How does a protein grip a surface crowded with negative charge? On this RidA family protein from Mycobacteroides, a mostly helical site sets glutamates and aspartates around a small nonpolar patch. Burying a carboxylate strips away its water, so a binder has to compensate while still fitting the shape beneath.

The target sequence is: MRPITNDQAPEPFGAYSPAVRIGNLVQVSGQIGFDRATAGFAAGDAYRQTVQALNNVRTLLQEADLDLADLLMLRVYAAAAEDFPAINEAFQDVLVEPYPARTTLFGGLPAGVLVEIDGLAVAADV

The starting binder, a 113-residue nanobody, is: EVQLVESGGGVVQPGGSLRLSCVASRIDFSKTYMAWYRQTPGNQRDWLATITRRGFTLYADSVKGRFTVSRDNAKNTVYLQMNSLRPEDTALYYCRDKSDDYWGQGTLVTVSS

This is the structural model for those sequences.
Amino acid sequence: MRPITNDQAPEPFGAYSPAVRIGNLVQVSGQIGFDRATAGFAAGDAYRQTVQALNNVRTLLQEADLDLADLLMLRVYAAAAEDFPAINEAFQDVLVEPYPARTTLFGGLPAGVLVEIDGLAVAADV
Amino acid sequence: EVQLVESGGGVVQPGGSLRLSCVASRIDFSKTYMAWYRQTPGNQRDWLATITRRGFTLYADSVKGRFTVSRDNAKNTVYLQMNSLRPEDTALYYCRDKSDDYWGQGTLVTVSS
Repeated sequence: MRPITNDQAPEPFGAYSPAVRIGNLVQVSGQIGFDRATAGFAAGDAYRQTVQALNNVRTLLQEADLDLADLLMLRVYAAAAEDFPAINEAFQDVLVEPYPARTTLFGGLPAGVLVEIDGLAVAADV
Repeated sequence: EVQLVESGGGVVQPGGSLRLSCVASRIDFSKTYMAWYRQTPGNQRDWLATITRRGFTLYADSVKGRFTVSRDNAKNTVYLQMNSLRPEDTALYYCRDKSDDYWGQGTLVTVSS
């Protein structure tokens, strides 16, 4: 198992890797809407946080020579159901078809965090 | 200064209908997502419906099938069509700009015999 890091991605808090690779599988740990380049969240709404979280996923996948198009599965954690339409619009604006599989759960996020996203990507066989 | 002004509240009998309007000013309305809430005295505001820039909607279970949210971007307006009103729908109704986190002042709806 090979850990994946990127100095443009947020620093991990605690005992986990930002992403890990085993063979053709890359799992990206939960990403929130933190933009390391600006030292803060993008704007505070759920659409903007989702765009930033997806960009953080993209950054880590690109360190493994993958991109968002290689995602198989996204797990989405949303603070409240009222933000789900905006989160889904951000997915439509950032992801390309065909979309990955997705599960969305509601609740359990720290104050100020409206969305967290983890992802499983699969590299194509050669 | 951003302003959200709700209107269309009033007194209606059970089973009746109302359409609420929320007019936004000084924002780029075409780039916002909007939501409706209601509040009874002593309680937190309850979310009712969300509508995105492109018109995707989601409803709370308590109003699904009875309330419809819509928007007219040319008029900077979001609407809440409320049908089959019940006494428990009596509340102060708010619109909210979820993109920039602004609230309107509210419009009162009273459903009584």

Every structure and binding outcome here is predicted by computer, not measured. Numbering runs sequentially along each chain rather than by an antibody scheme.

Initially, the nanobody's CDR2 loop lies along the target helix bearing Pro85 and Glu89, CDR1 reaches toward Asp45 and Asp83, and CDR3 and the framework surround Glu82. A script chooses substitutions, applying each set to the running best.

What does T52S+D100N do? Binder Thr52 rests against target Pro85 and Glu89, hydrogen bonding to the latter, while binder Asp100 forms a salt bridge with target Arg48. The modelled interface improves, and this becomes the running best. Ser52 keeps threonine's contacts, Asn100 only grazes Arg48, and the backbone of binder Arg53 gains a hydrogen bond to Glu89. Shedding a methyl group may let CDR2 settle, though neither substitution is tested alone.

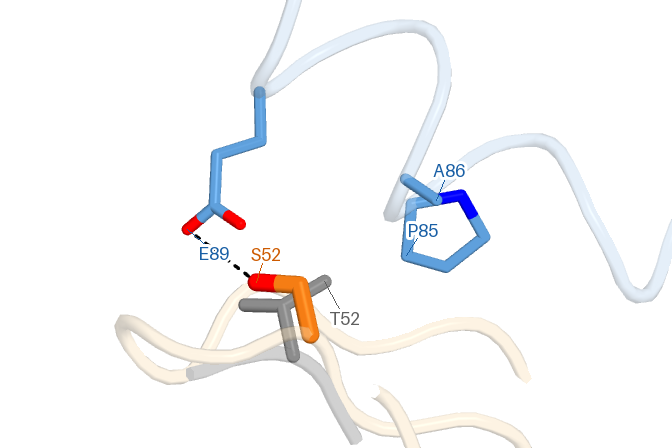
T52S, with the old side chain in gray, the new in orange, and target Pro85, Ala86 and Glu89 in blue. Only one of the repeated predictions is pictured each time, with dashes for its possible hydrogen bonds; the description keeps to bonds found in a majority of the models.

How does Y33E+T50K+F56Y+R96F fare? Binder Tyr33 hydrogen bonds to target Asp83 and the Ala46 backbone. The binder's Thr50 and Arg96 hold target Glu82, and its Phe56 covers target Pro85, Glu89 and Gln92. The design ranks far worse, with no reliable placement on the target. Adding an acid near Asp83 and removing a salt bridge are plausible causes.

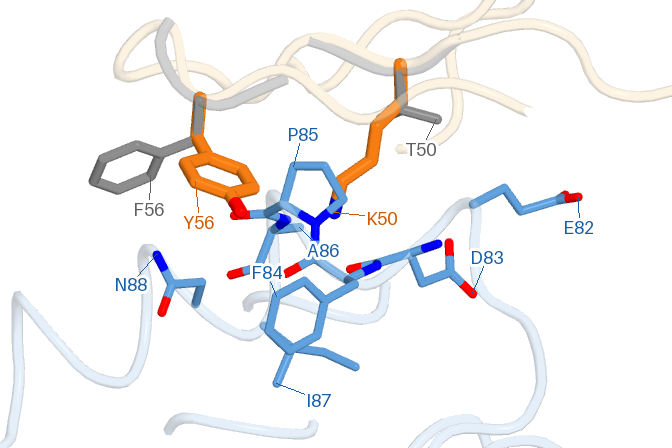
F56Y and T50K laid onto the earlier pose, beside target Glu82 through Asn88.

What about R54Y alone? Binder Arg54 makes salt bridges with target Glu89 and Asp93 and a hydrogen bond to Gln92. Predicted affinity is lower. Tyr54 lies against those same residues and hydrogen bonds to Asp93, but a bulky neutral ring seems a poor exchange for the salt bridges at this polar spot.

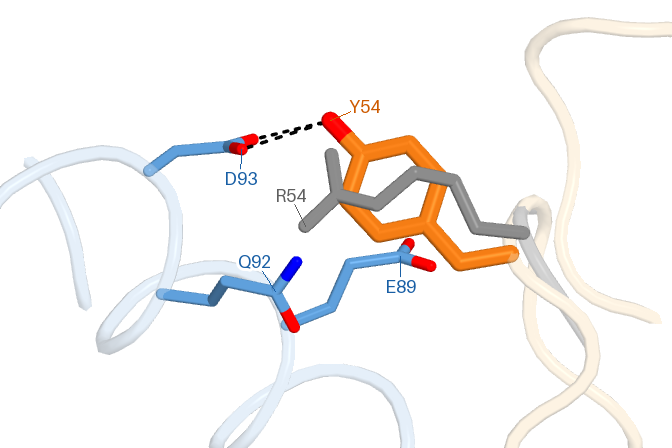
R54Y near target Glu89, Gln92 and Asp93.

What happens with R54Q+R96H? Both binder arginines pair with target acids, Arg54 with Glu89 and Asp93, and Arg96 with Glu82. Computed binding goes down. Gln54 still reaches its acids through hydrogen bonds, whereas His96 has no lasting contact. The lost Glu82 pairing may be the cost, although the effects cannot be separated.

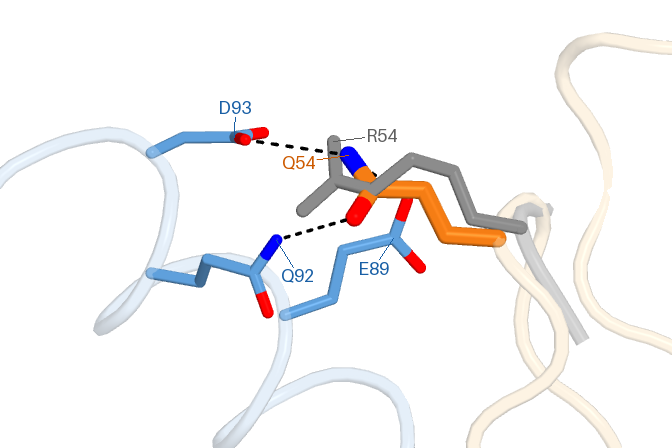
R54Q beside target Glu89, Gln92 and Asp93.

Where does Y33F+S52A+L58I+K98R land? On the binder, Tyr33 and Ser52 hydrogen bond to target Asp83 and Glu89 respectively, Leu58 touches target Ala81 and Pro85, and Lys98 bridges target Glu82 and Asp83. The modelled interface deteriorates sharply. Phe33 and Ala52 lose the hydrogen bonds, Ile58 loses Ala81, and Arg98 pairs only with Asp83. Conservative swaps can apparently add up to a serious loss of polar contacts.

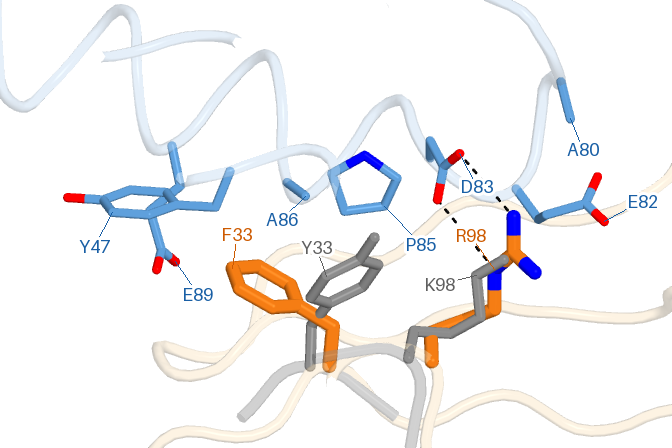
Y33F and K98R among target Tyr47, Glu82, Asp83 and Ala86.

What comes of S52T+R53S? Binder Ser52 hydrogen bonds to target Glu89, and binder Arg53 engages target Tyr47, Glu89 and Asp93. This design ranks worse. Thr52 retains serine's contacts, but Ser53 hardly reaches Glu89, and binder Arg54 loses its backbone-mediated bonds with that residue. The pair may shift the loop as well as removing salt bridges.

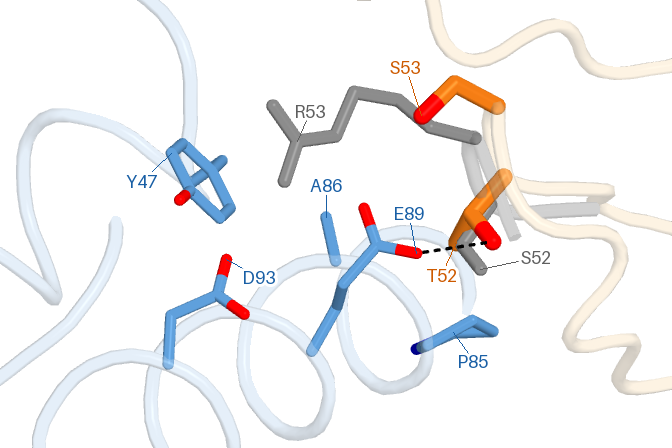
S52T and R53S with target Tyr47, Pro85, Glu89 and Asp93.

And L58Y, where the binder's leucine sits against target Ala81 and Pro85? Predicted affinity is essentially unchanged, so the running best keeps leucine. Tyr58 extends the contact to target Phe84, suggesting room for a ring but little reward for it alone.

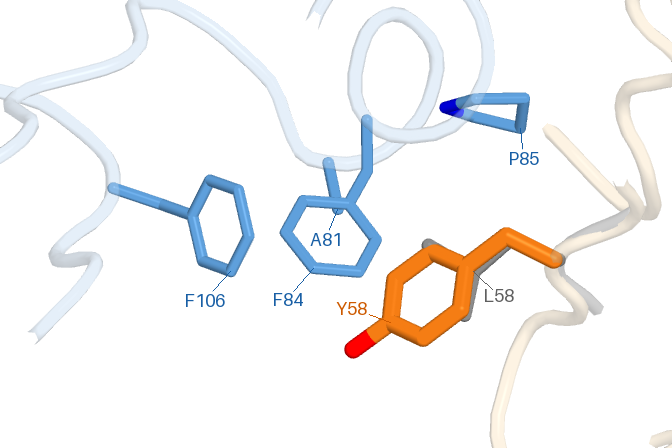
L58Y near target Ala81, Phe84, Pro85 and Phe106.

How does D28I+T32N+R53S+L58Y compare? Binder Asp28 and Thr32 have no stable target contact, while Arg53 holds target Tyr47, Glu89 and Asp93, and Leu58 meets target Ala81 and Pro85. Computed binding goes up, and all four substitutions carry forward. Ser53 hydrogen bonds to Glu89 through both backbone and side chain, Tyr58 adds target Phe84, and binder Phe56 gains target Asn88. Ser53 may sit better beside Ser52 than beside threonine. The CDR1 changes still make no steady contact, so any contribution from them is unexplained.

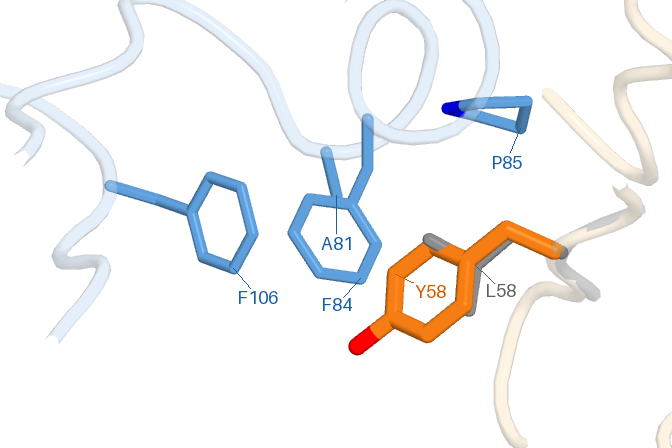
L58Y in this combination, with target Ala81, Phe84, Pro85 and Phe106.

What is the effect of S52I+R54Q+R96E+S99K? The binder's Ser52 and Arg54 bond to target Glu89, its Arg96 pairs with target Glu82, and its Ser99 skims target Asp45 and Arg48. Predicted affinity is far lower, and no dependable pose emerges. Glu96 would face a like charge in Glu82, and isoleucine may crowd position 52.

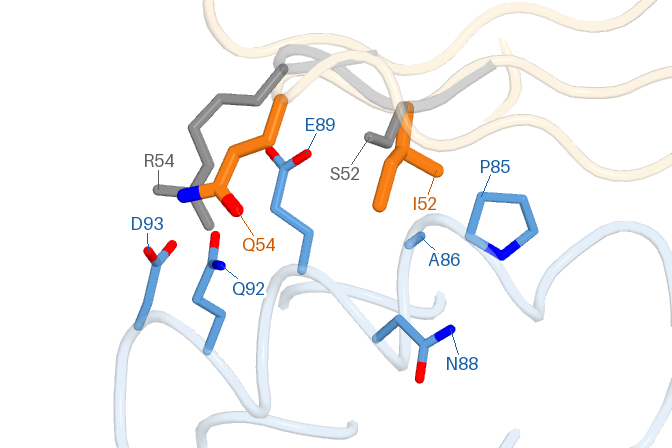
R54Q and S52I overlaid on the earlier pose, near target Pro85, Glu89, Gln92 and Asp93.

What follows from T50L+S53N+Y58F+S99Y? Binder Thr50 hydrogen bonds to the target's Glu82 backbone, and Ser53 to its Glu89. Binder Tyr58 covers target Ala81, Phe84 and Pro85, and Ser99 lies just within reach of target Asp45 and Arg48. Computed binding drops steeply, leaving the complex uncertain. Every replaced residue bears a hydroxyl, and the one on Thr50 may be particularly missed, since leucine offers bulk without a polar group.

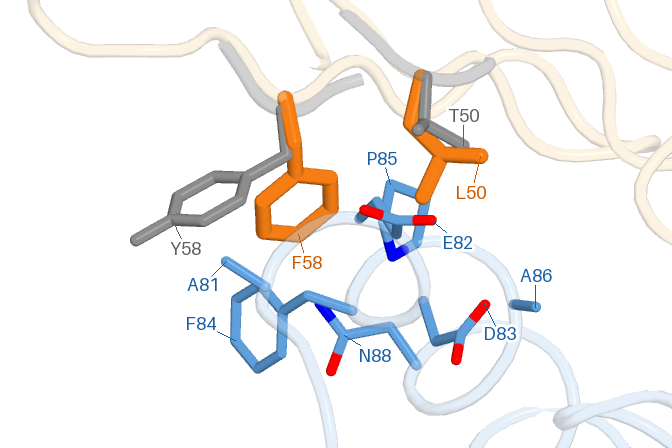
Y58F and T50L on the earlier pose, with target Ala81, Glu82, Phe84 and Pro85.

How does the interface respond to Y33D+S52I+R54Y+F56I? Binder Tyr33 bonds to target Asp83, while the binder's Ser52, Arg54 and Phe56 gather around target Glu89. The design ranks far worse and cannot be positioned with confidence. Asp33 would put negative charge near target Asp45 and Asp83, a likely problem alongside the reshaped CDR2.

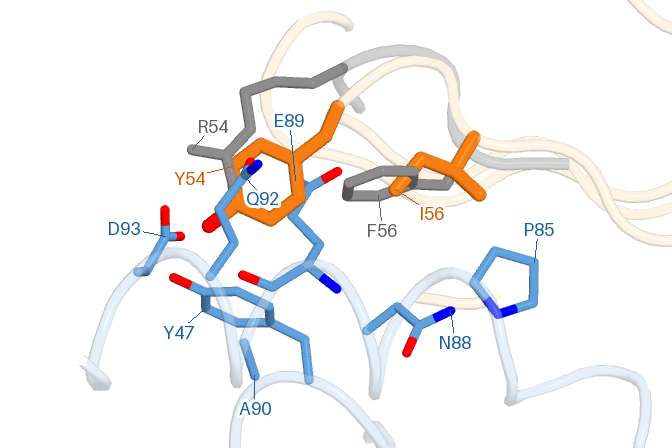
F56I and R54Y superimposed on the earlier pose, by target Pro85, Asn88, Glu89, Gln92 and Asp93.

What about Y33F+S99N? Binder Tyr33 hydrogen bonds to target Ala46 and Asp83, whereas Ser99 merely brushes target Asp45 and Arg48. The modelled interface deteriorates greatly, with no trustworthy contacts to inspect. The missing tyrosine hydroxyl is a natural suspect, but Asn99 may share responsibility.

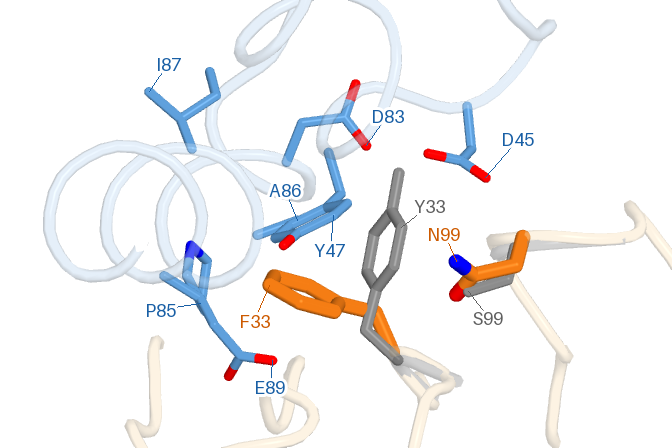
Y33F and S99N placed on the earlier pose, near target Asp45, Tyr47, Asp83 and Ala86.

What does R54N do by itself? Binder Arg54 currently hydrogen bonds to target Glu89 and Gln92 and forms a salt bridge with Asp93. Predicted affinity is higher, making this the running best. Asn54 leans on Glu89 and keeps the Gln92 bond. Binder Ser52 loses its hydrogen bond to Glu89, but in CDR1, Phe29 now meets target Tyr47 and Arg48, and Lys31 meets Tyr47 too. A compact polar residue may permit a seating that brings CDR1 closer. Tyrosine and glutamine were tried amid different neighbors, so they are imperfect comparisons.

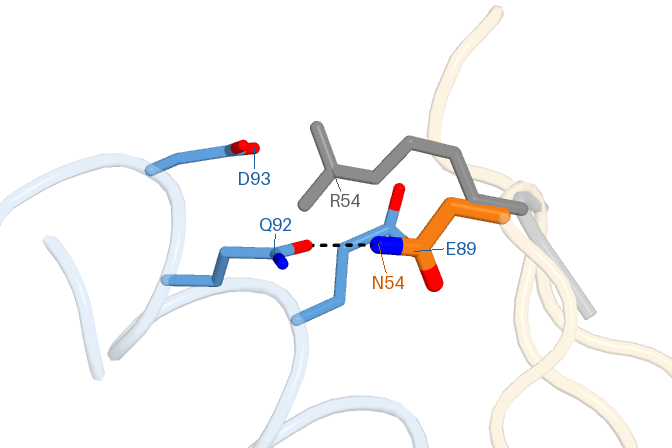
R54N alongside target Glu89, Gln92 and Asp93.

Where does Y33H+I51Y+F56V+Y58F rank? Binder Tyr33 sits against target Asp45, Asp83 and Ala86. The binder's Ile51 scarcely touches target Pro85, which its Phe56 and Tyr58 both cover. It ranks far worse, without a convincing bound arrangement. Histidine may fall short of tyrosine's partners, and valine would cover less of the helix than phenylalanine does.

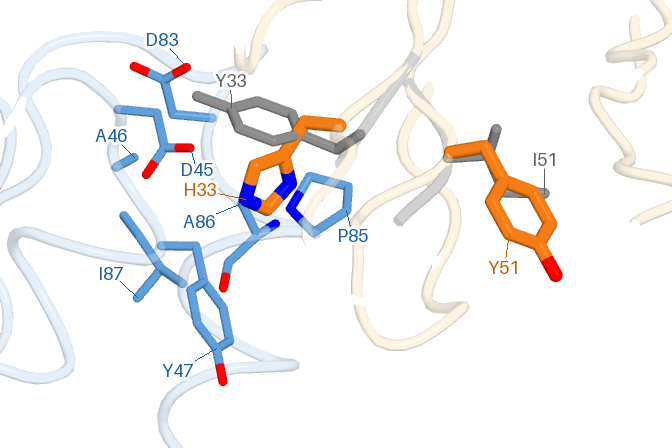
Y33H and I51Y mapped onto the earlier pose, with target Asp45, Ala46, Asp83 and Pro85.

How does F29Q+K31H+S52Y+Y58I turn out? Binder Phe29 and Lys31 contact target Tyr47, with the lysine also bridging target Glu89 and Asp93. Binder Ser52 and Tyr58 both touch target Pro85. Computed binding falls a long way, and the pose is unresolved. Tyrosine may be too large for position 52, while the CDR1 substitutions probably sacrifice packing and charge pairing.

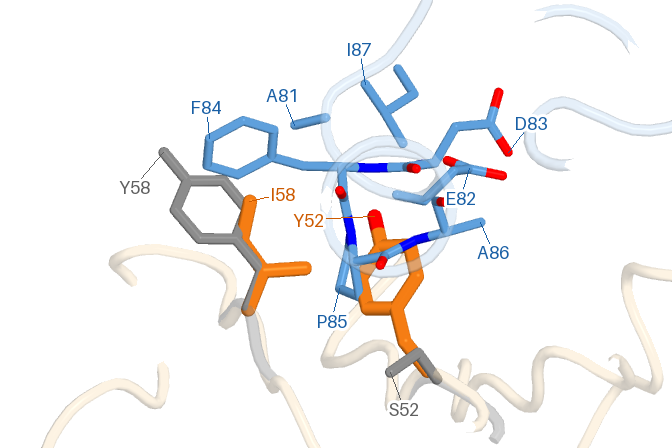
S52Y and Y58I laid over the earlier pose, beside target Ala81 through Ile87.

What results from S52T+N54R+F56Y+Y58N? The binder's Ser52, Phe56 and Tyr58 surround target Pro85, and its Asn54 hydrogen bonds to target Gln92. Predicted affinity is much lower, with no clear docking geometry. Thr52 and Arg54 were both accommodated in the starting design, so suspicion leans toward the added hydroxyl at 56 or the lost ring at 58.

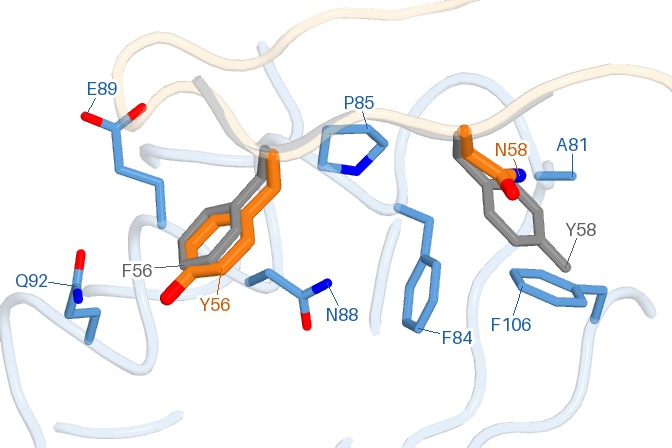
F56Y and Y58N on the earlier pose, near target Ala81, Phe84, Pro85, Asn88 and Gln92.

What does S99R change? Binder Ser99 now rests on target Asp45 and hydrogen bonds to it. The modelled interface deteriorates. Arg99 touches Asp45 without that bond and comes close to target Arg48, while binder Phe29 loses its hold on target Tyr47 and Arg48. Repulsion and crowding are likely reasons: even an acidic site has locally positive spots.

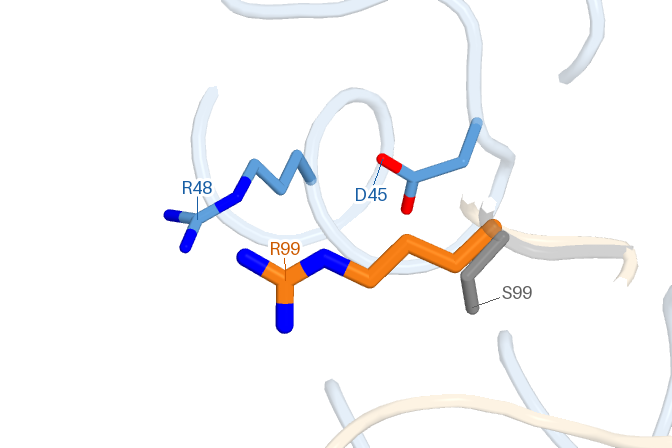
S99R with target Asp45 and Arg48.

How does Y33A+S52R+K98Q+S99R perform? Binder Tyr33 and Lys98 share target Asp83, and the lysine also pairs with target Glu82. Binder Ser52 touches target Pro85 and Glu89, and Ser99 bonds to target Asp45. The design ranks far worse, and its orientation is in doubt. It plausibly leaves Asp83 without partners while forcing long side chains into spaces suited to serine.

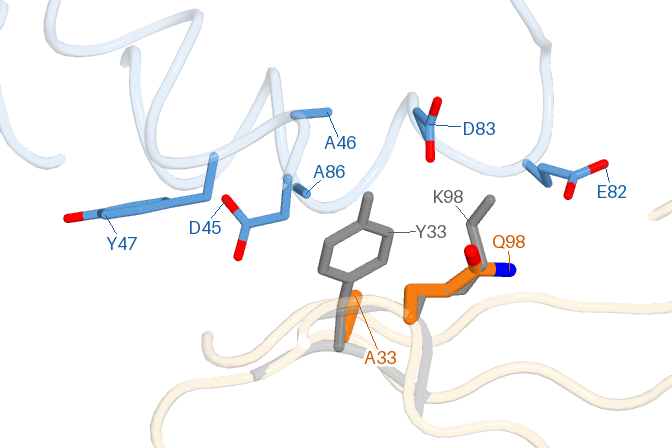
Y33A and K98Q set onto the earlier pose, among target Asp45, Ala46, Glu82 and Asp83.

What happens with Y33F+T57I? Binder Tyr33 hydrogen bonds to target Asp83 and the Ala46 backbone, while Thr57 has only a glancing contact with target Pro85. Computed binding goes down. Phe33 lies against target Tyr47, Ala86 and Glu89 without those bonds, and binder Ser99 loses its bond to target Asp45, although CDR2 regains bonds to Glu89. Ile57 remains peripheral, which points to the missing tyrosine hydroxyl as the probable cause.

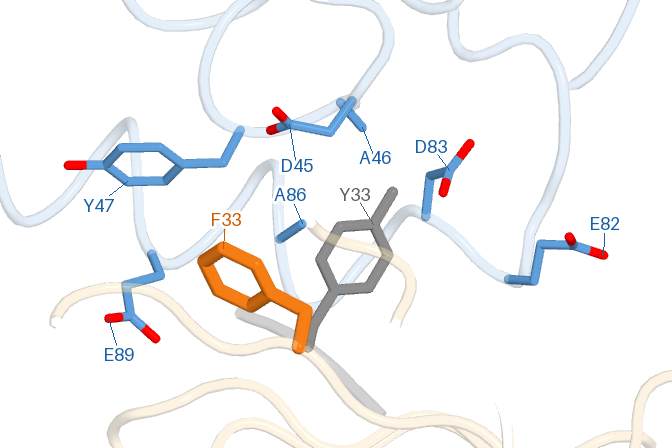
Y33F among target Asp45, Ala46, Tyr47, Asp83, Ala86 and Glu89.

The best design overall is the one produced by R54N. It carries D28I+T32N+T52S+R53S+R54N+L58Y+D100N, ranks far better than the start, and has a confidently predicted interface.

Its sequence is: EVQLVESGGGVVQPGGSLRLSCVASRIIFSKNYMAWYRQTPGNQRDWLATISSNGFTYYADSVKGRFTVSRDNAKNTVYLQMNSLRPEDTALYYCRDKSNDYWGQGTLVTVSS

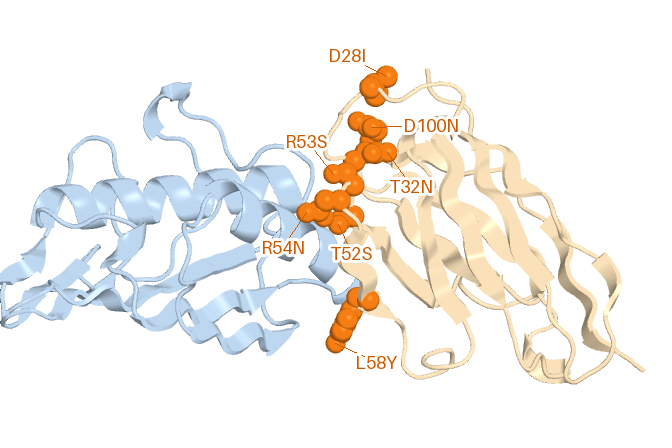
The final complex, with the target in pale blue, the binder in pale orange, and side chains that differ from the start as orange spheres.

The predictions favor a binder that gives the target's acids well-placed partners. Tyrosine at binder position 33 reaches target Asp83 and the Ala46 backbone, and every design replacing it ranks lower, though always with other substitutions present. The binder's Arg96 and Lys98 supply positive charge at target Glu82 and Asp83, supported by its Tyr37, Trp47 and Thr50, while its Lys31 pairs with target Glu89 and Asp93.

Along the helix, the favored pattern is small polar side chains at binder positions 52 to 54, around target Glu89 and Gln92, beside nonpolar cover for target Pro85. That cover comes from binder Phe56 and a tyrosine or leucine at 58. Binder Phe29 covers target Tyr47 and Arg48, and a small hydrogen-bonding residue at 99 suits target Asp45.

The predictions argue against acids at binder positions 33 and 96 and bulk at 50 and 52, all judged from combined substitutions, and more directly against arginine at 99. On this acidic surface, they favor positive charge only where it fits the immediate neighbors.